# Minibinder variants against a gamma carbonic anhydrase family protein

The surface covered by this 93-residue minibinder was a helical stretch of a bacterial gamma carbonic anhydrase family protein, acidic at one end, largely hydrophobic in the middle and basic at the other end.

Target sequence: MPIYSFEGRVPRISPTAYVHPTAVVIGKVYIGEGCYIGPGAVLRGDWGEIVIREGSNVQDNVVIHARPEQVTYLGPDSHVGHAAVLHGCRLEGHVLVGMGSVINDDAVLEEGCVVASGAVVPPRMRVRSRSLVGGIPASEMGRVDEDRDALLWLGTRLYQTLPGRYRKSCSEIGREEAEKAFRAAPDPT

Starting binder: GFPSSMIPAYLAILETFLVFLKKRSKKVKDKKAKKVMEDLIEMISDFLGSEDRKDAKKIEKFYKKLYRFIIRSGAKNSFLNLMARTLLQWLNQ

Folding the sequences together gives this model.
Amino acid sequence: MPIYSFEGRVPRISPTAYVHPTAVVIGKVYIGEGCYIGPGAVLRGDWGEIVIREGSNVQDNVVIHARPEQVTYLGPDSHVGHAAVLHGCRLEGHVLVGMGSVINDDAVLEEGCVVASGAVVPPRMRVRSRSLVGGIPASEMGRVDEDRDALLWLGTRLYQTLPGRYRKSCSEIGREEAEKAFRAAPDPT
Amino acid sequence: GFPSSMIPAYLAILETFLVFLKKRSKKVKDKKAKKVMEDLIEMISDFLGSEDRKDAKKIEKFYKKLYRFIIRSGAKNSFLNLMARTLLQWLNQ
Repeated sequence: MPIYSFEGRVPRISPTAYVHPTAVVIGKVYIGEGCYIGPGAVLRGDWGEIVIREGSNVQDNVVIHARPEQVTYLGPDSHVGHAAVLHGCRLEGHVLVGMGSVINDDAVLEEGCVVASGAVVPPRMRVRSRSLVGGIPASEMGRVDEDRDALLWLGTRLYQTLPGRYRKSCSEIGREEAEKAFRAAPDPT
Repeated sequence: GFPSSMIPAYLAILETFLVFLKKRSKKVKDKKAKKVMEDLIEMISDFLGSEDRKDAKKIEKFYKKLYRFIIRSGAKNSFLNLMARTLLQWLNQ
């Protein structure tokens, strides 16, 4: 598992968090209770600090970094989609960052907001609570109504079951076992 | 069928429904929808407090019960429709 100290900075990882064996964690990184850190995620706290509060998910191939003396902060129940890039920003909690989006330095995403997939949030932009933003550069597209908010919570709560399920039921196997499984069952239809 | 390995996910869905039902029932003005929400709160609370929550087949039966209850109510409410759609989606997997 590629977890590294750097210049005396040591990652702090909750015992209840799940960090996939292919994720890379370097230096001053805090990972709170019940977090899910997906395959191929890179959390690099070498120049600055990364803080991931309880119940957050950081999905596969997400990249998080910060400048010197800067903190990239993910508040509780943050939901960070596949391949997003977070650099020097602050998520205040219960924020959905769509897959493939980029959150630039000093951006603040207030509680309950949603960044659409593929969006680029420019530096220093403040995304108001319960706003939906999208595009390049991102701009406000609307509000997150109560029904959409409920769906976001459902998704986040489902991700919060993954640490226990992965720890129990996700194991590395050899290629031969996978080939044997291919031969043992009919093709999917 | 509902596999036992997924029990935590099935329960997380019910717990989330319970949270939002409690919040929405206080705000909803339509008396029919309010009564349906109150009944759902009781049904889900009772189920989550029972030993049946440990059995995937009983959880599946309970999902079907909730779905039928919402559909048969005839209530016109966006959150109840969202619940019914979510339940059906999970039942068809």

All structures and binding effects described here were computed, and experiments would be needed to confirm them.

The binder began with helices 1 and 4 lying against the target. All changes were made in the binder, and residues numbered above 140 belong to the target. Each design was built from and compared with the current lead, initially the starting binder.

## 1. Pro8→Val and Arg24→Glu

Pro8→Val with Arg24→Glu came out far behind in the prediction. Pro8 had rested against target Thr161, and Arg24 had formed salt bridges with Glu146 and Asp147. The variant could not be placed reliably. Repulsion between Glu24 and those acids was a plausible cause, although neither change was tested alone.

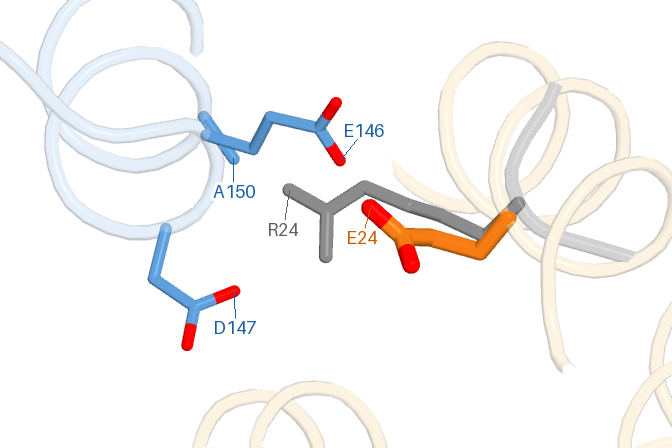
Arg24→Glu overlaid on the earlier design's pose near Glu146 and Asp147, with the old side chain gray, the new one orange and target residues blue. In every panel, a dashed line is a polar contact in that particular model; the text goes by what most predictions agree on, which may be fewer bonds.

## 2. Phe20→Glu and Phe79→Val

Together, Phe20→Glu and Phe79→Val were predicted to be severely damaging. Phe20 had lain against target Ala150 and Trp153, while Phe79 had grazed Asp147 and Ala150. No dependable complex emerged, perhaps because two rings were lost and a charge faced a nonpolar patch.

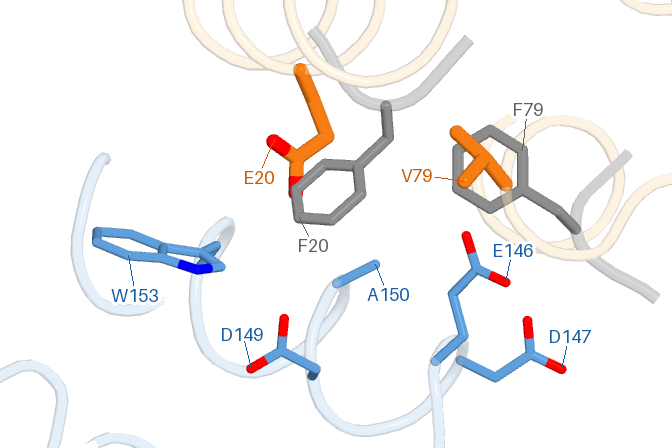
Phe20→Glu and Phe79→Val beside target Asp147, Ala150 and Trp153.

## 3. Phe20→Val and Arg24→Thr

The design carrying Phe20→Val and Arg24→Thr was predicted to bind much more weakly. Its position on the target was uncertain. The shorter side chains probably could not reproduce Phe20's contact with Trp153 or Arg24's salt bridges.

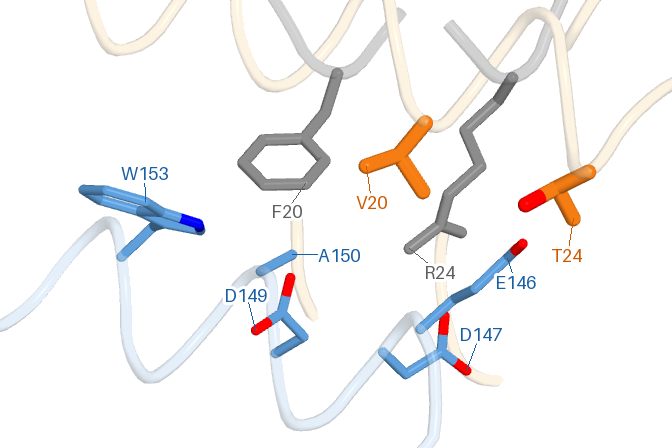
Phe20→Val and Arg24→Thr near target Glu146, Asp147, Ala150 and Trp153.

## 4. Thr86→Val

Thr86→Val, in helix 4, was predicted to stabilize the complex. Threonine had only brushed target Leu154, whereas valine settled against it. The two are similar in shape, so replacing a hydroxyl with a methyl likely gave the leucine a better nonpolar partner. This design became the current lead.

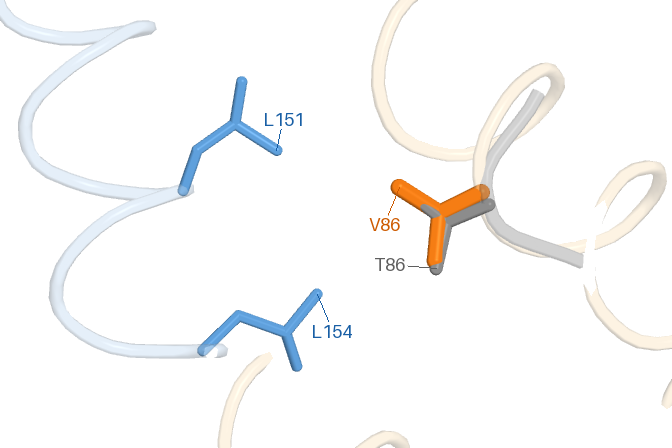
Thr86→Val with target Leu151 and Leu154.

## 5. Ile13→Val and Ser78→His

Combining Ile13→Val with Ser78→His put the design far behind in the prediction. Ile13 had spanned target Leu154 and Leu158, but valine, one carbon smaller, retained only Leu154. Histidine also lost Ser78's hydrogen bond to Asp147. Either loss could have mattered.

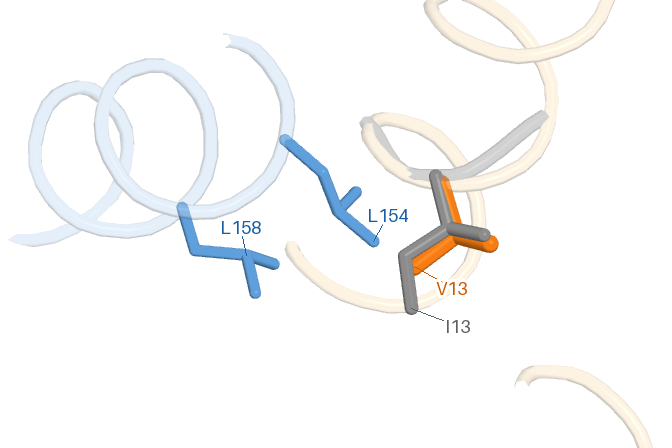
Ile13→Val beside target Leu154 and Leu158.

## 6. Pro8→Asp and Leu82→Ile

Pro8→Asp and Leu82→Ile were predicted to destabilize the complex. Asp8 scarcely reached target Thr161 and Arg165, both of which proline had contacted in the current lead. Ile82 kept leucine's partners, Asp147 and Leu151. A new salt bridge from binder Glu15 to Arg157 apparently did not compensate.

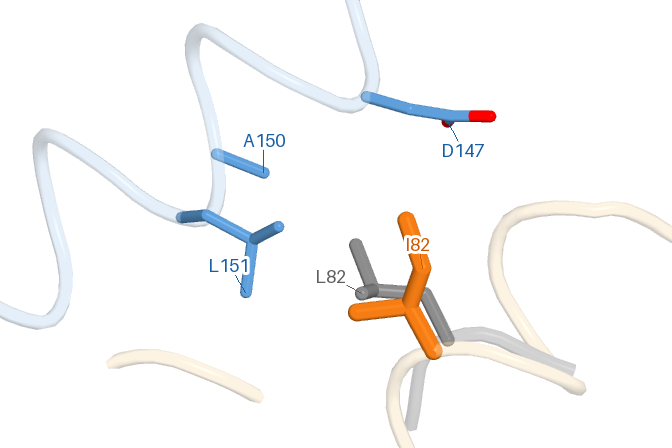
Leu82→Ile near target Asp147, Ala150 and Leu151.

## 7. Ser5→Tyr and Pro8→Glu

Ser5→Tyr with Pro8→Glu was predicted to be tolerated, with no clear gain, and was not kept. Position 5 remained at the fringe of target Arg165. Glu8 lost the Thr161 contact but stayed against Arg165, suggesting that proline was not essential here.

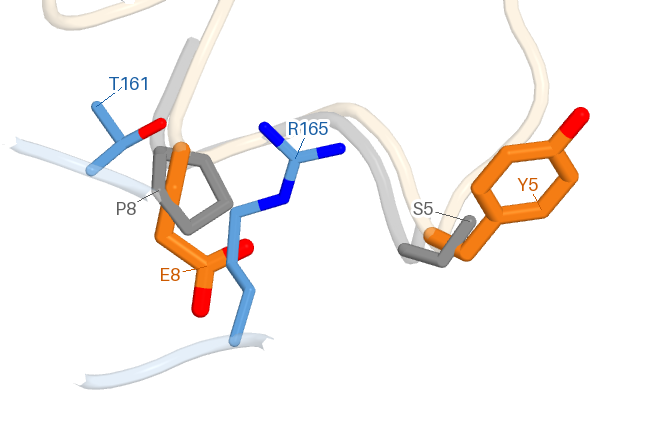
Pro8→Glu and Ser5→Tyr with target Thr161 and Arg165.

## 8. Ser5→His and Phe69→Lys

With Ser5→His and Phe69→Lys, the binder came out ahead in the prediction. His5, like serine, only skimmed target Arg165, and position 69 in helix 3 had no lasting target contact before or after. The contacts did not explain the gain. Both changes joined Val86 in the current lead.

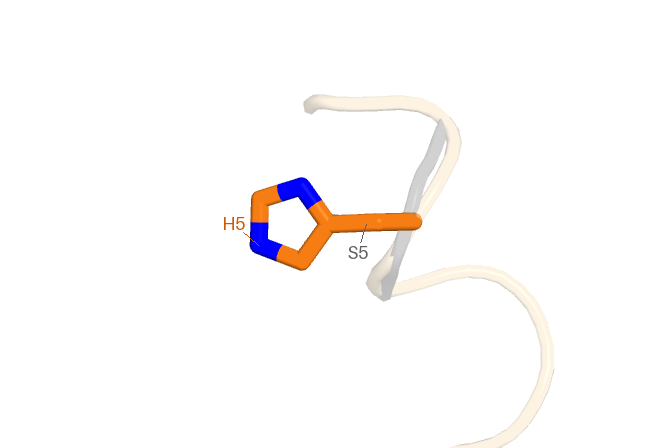
Ser5→His, with no target residue near enough to be drawn.

## 9. Ile13→Ser

Ile13→Ser was predicted to weaken binding. The small, polar serine made only glancing contact with target Leu154 and Leu158, where isoleucine had fitted closely. As a lone change, it supported the value of hydrophobic bulk at this point on helix 1.

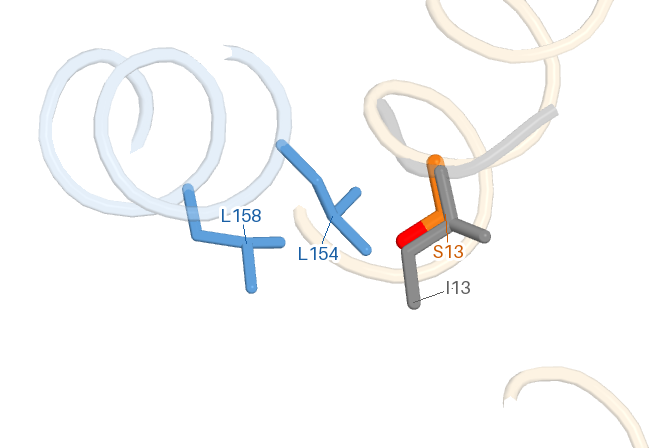
Ile13→Ser opposite target Leu154 and Leu158.

## 10. Ala12→Gly and Leu82→Lys

Ala12→Gly plus Leu82→Lys was predicted to be highly damaging. Ala12 had lightly touched target Arg157 and Thr161, and Leu82 had nestled against Asp147 and Leu151. The variant had no trustworthy placement. Glycine may have loosened helix 1, and lysine may have buried a charge beside Leu151.

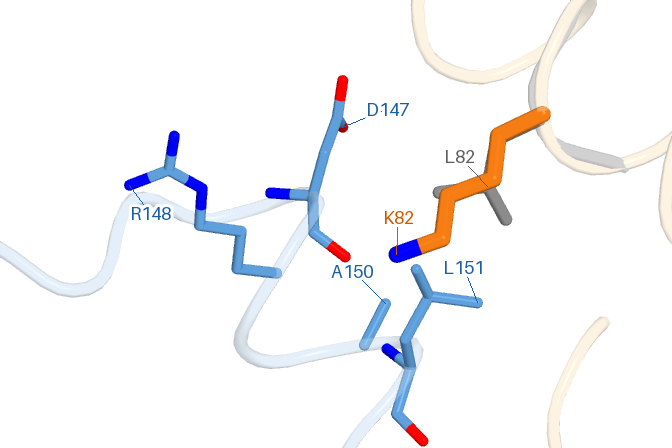
Leu82→Lys overlaid on the earlier design's pose near target Asp147, Arg148 and Leu151.

## 11. Met6→Tyr and Thr16→Phe

The design with Met6→Tyr and Thr16→Phe fell behind in the prediction. Tyr6 made closer contact with target Arg165, and Phe16 added Ala150 and Trp153 to threonine's partner, Leu154. However, binder Ile13 lost Leu154, suggesting that the added bulk disturbed the existing fit.

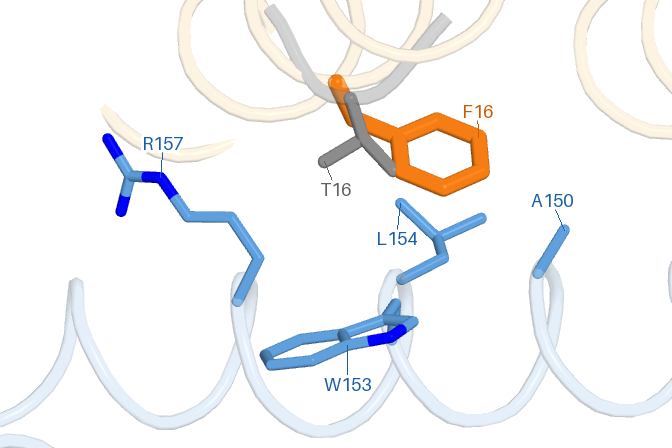
Thr16→Phe among target Ala150, Trp153, Leu154 and Arg157.

## 12. Ala9→Val and Ser78→Arg

Ala9→Val and Ser78→Arg came out about level in the prediction, leaving the current lead unchanged. Val9 leaned on target Arg165, which alanine had hardly reached, and Arg78 replaced serine's hydrogen bond with salt bridges to Asp145 and Asp147. Binder Trp90 lost its contact with Leu158, possibly offsetting these additions.

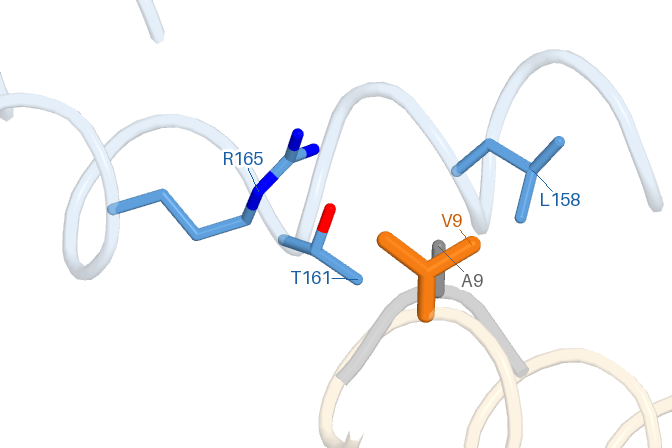
Ala9→Val near target Leu158, Thr161 and Arg165.

## 13. Phe20→Asn and Phe79→Tyr

Phe20→Asn paired with Phe79→Tyr was predicted to be roughly neutral and was not carried forward. Asn20 lost target Trp153 and only grazed Ala150, while Tyr79 sat more closely against Ala150 than phenylalanine had. Helix 4 may thus have made up for the loss on helix 1.

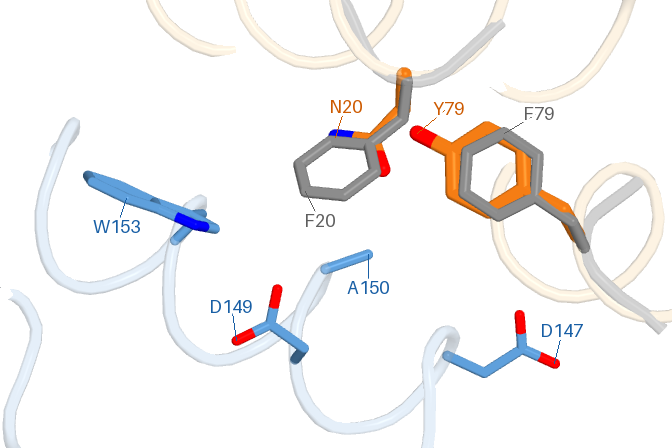
Phe20→Asn and Phe79→Tyr around target Asp147, Ala150 and Trp153.

## 14. Phe20→Trp

Phe20→Trp was predicted to destabilize the complex greatly. Tryptophan met the same target residues, Ala150 and Trp153, so the contacts alone offered no explanation. Its larger ring system may have been hard to accommodate.

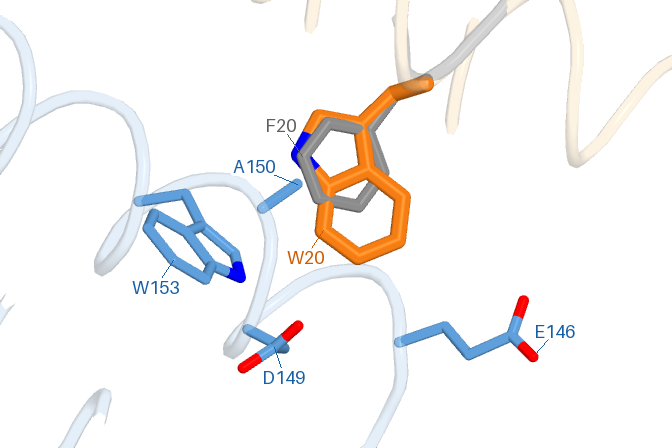
Phe20→Trp beside target Ala150 and Trp153.

## 15. Ile13→Phe and Ser78→His

Much weaker binding was predicted for Ile13→Phe with Ser78→His. No reliable bound arrangement was found. Phenylalanine may have crowded the target leucines that Ile13 had spanned, and histidine may have forfeited the Asp147 hydrogen bond, as in design 5.

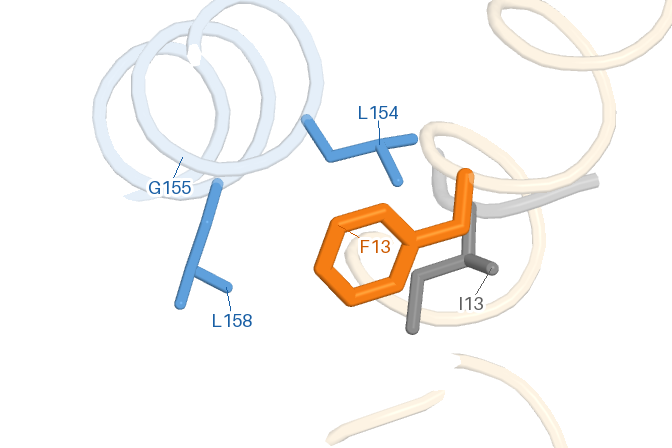
Ile13→Phe with target Leu154, Gly155 and Leu158.

## 16. Arg24→Tyr and Ser78→Asn

Arg24→Tyr and Ser78→Asn left the binder far behind in the prediction. Tyr24 preserved the contact with target Glu146 and the hydrogen bond to its backbone, but could not form salt bridges. Asn78 lost the hydrogen bond to Asp147. This suggested that engaging the acidic side chains mattered beyond holding the backbone.

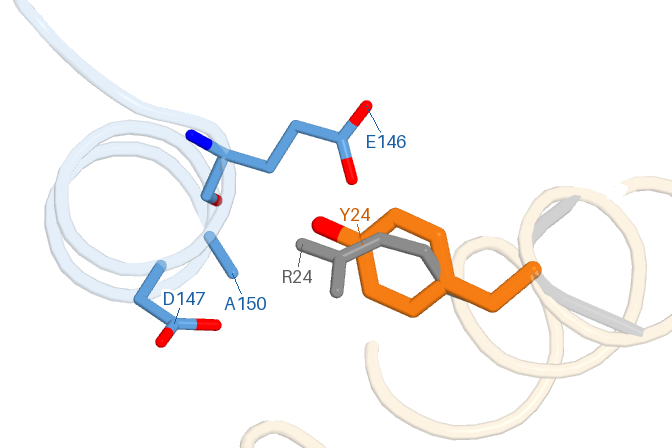
Arg24→Tyr near target Glu146 and Asp147.

## 17. Arg24→Ser and Val86→Met

The combination of Arg24→Ser and Val86→Met was predicted to be very damaging. The bound geometry remained unresolved. Serine lacked arginine's charge and reach toward the target acids, and methionine may have been too long for valine's place against Leu154.

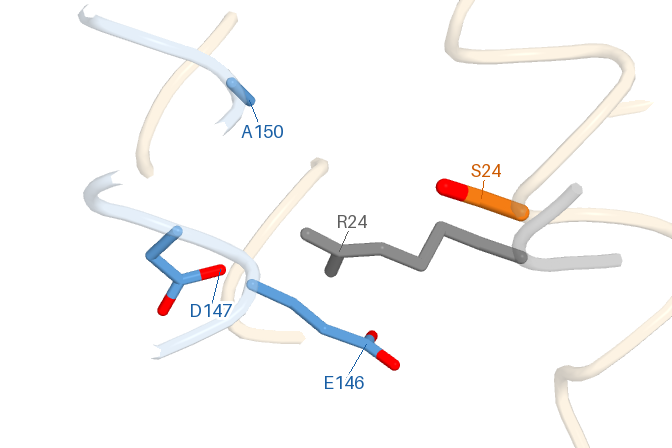
Arg24→Ser opposite target Glu146 and Asp147.

## 18. Ala9→Val and Phe20→His

With Ala9→Val and Phe20→His, the design was predicted to bind more tightly and became the current lead. Val9 gained close contact with target Arg165, while His20 retained Ala150 and Trp153. Arg24 lost its salt bridge to Glu146, and Trp90 its contact with Leu158. A smaller, more polar ring may have suited the border of the acidic patch, but neither change was tested alone.

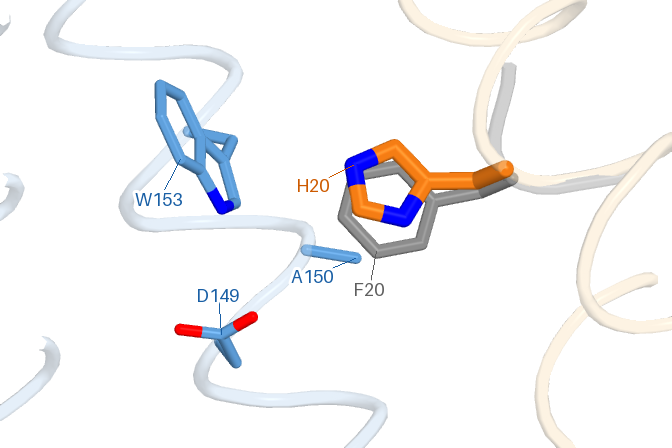
Phe20→His beside target Asp149, Ala150 and Trp153.

## The final design

Design 18 was the overall best, far ahead of the starting binder in the prediction. It carried Ser5→His, Ala9→Val, Phe20→His, Phe69→Lys and Thr86→Val, and its interface was modelled with confidence.

Final binder: GFPSHMIPVYLAILETFLVHLKKRSKKVKDKKAKKVMEDLIEMISDFLGSEDRKDAKKIEKFYKKLYRKIIRSGAKNSFLNLMARVLLQWLNQ

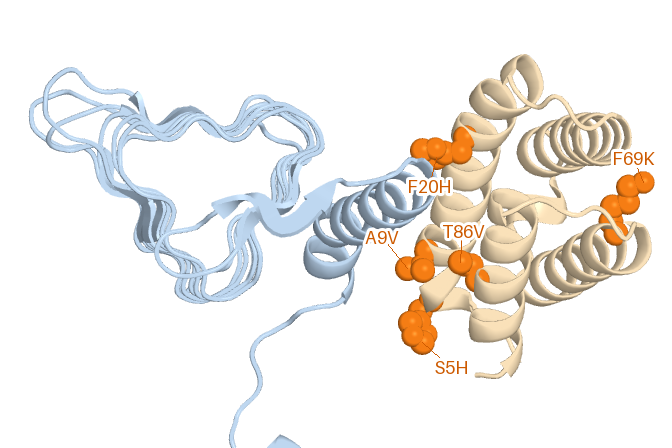
The whole final complex, with the target pale blue, the binder pale orange and side chains that differ from the start as orange spheres.

## What this target wants from a binder

In the target's hydrophobic middle, the predictions favored moderately sized, mostly nonpolar binder side chains: Ile13 across Leu154 and Leu158, Thr16 and Val86 against Leu154, and Leu82 against Leu151. Over Ala150 and Trp153 they favored a single ring at position 20, with Phe79 alongside, although Asn20 was tolerated in the company of Tyr79.

At the acidic end, they favored positive charge and hydrogen bonding, with Arg24 engaging Asp147 and the Glu146 backbone, Lys27 pairing with Glu146, and Ser78 bonding to Asp147. The basic end appeared more permissive, and compact Pro8 and Val9 rested against Arg165 there.

The predictions disfavored serine at 13 and tryptophan at 20. Designs that replaced Arg24, put Glu20 or Lys82 against nonpolar surface, or carried histidine or asparagine at 78 also fell far behind, though always with a second change. Extra contacts from larger side chains brought no reliable predicted gain.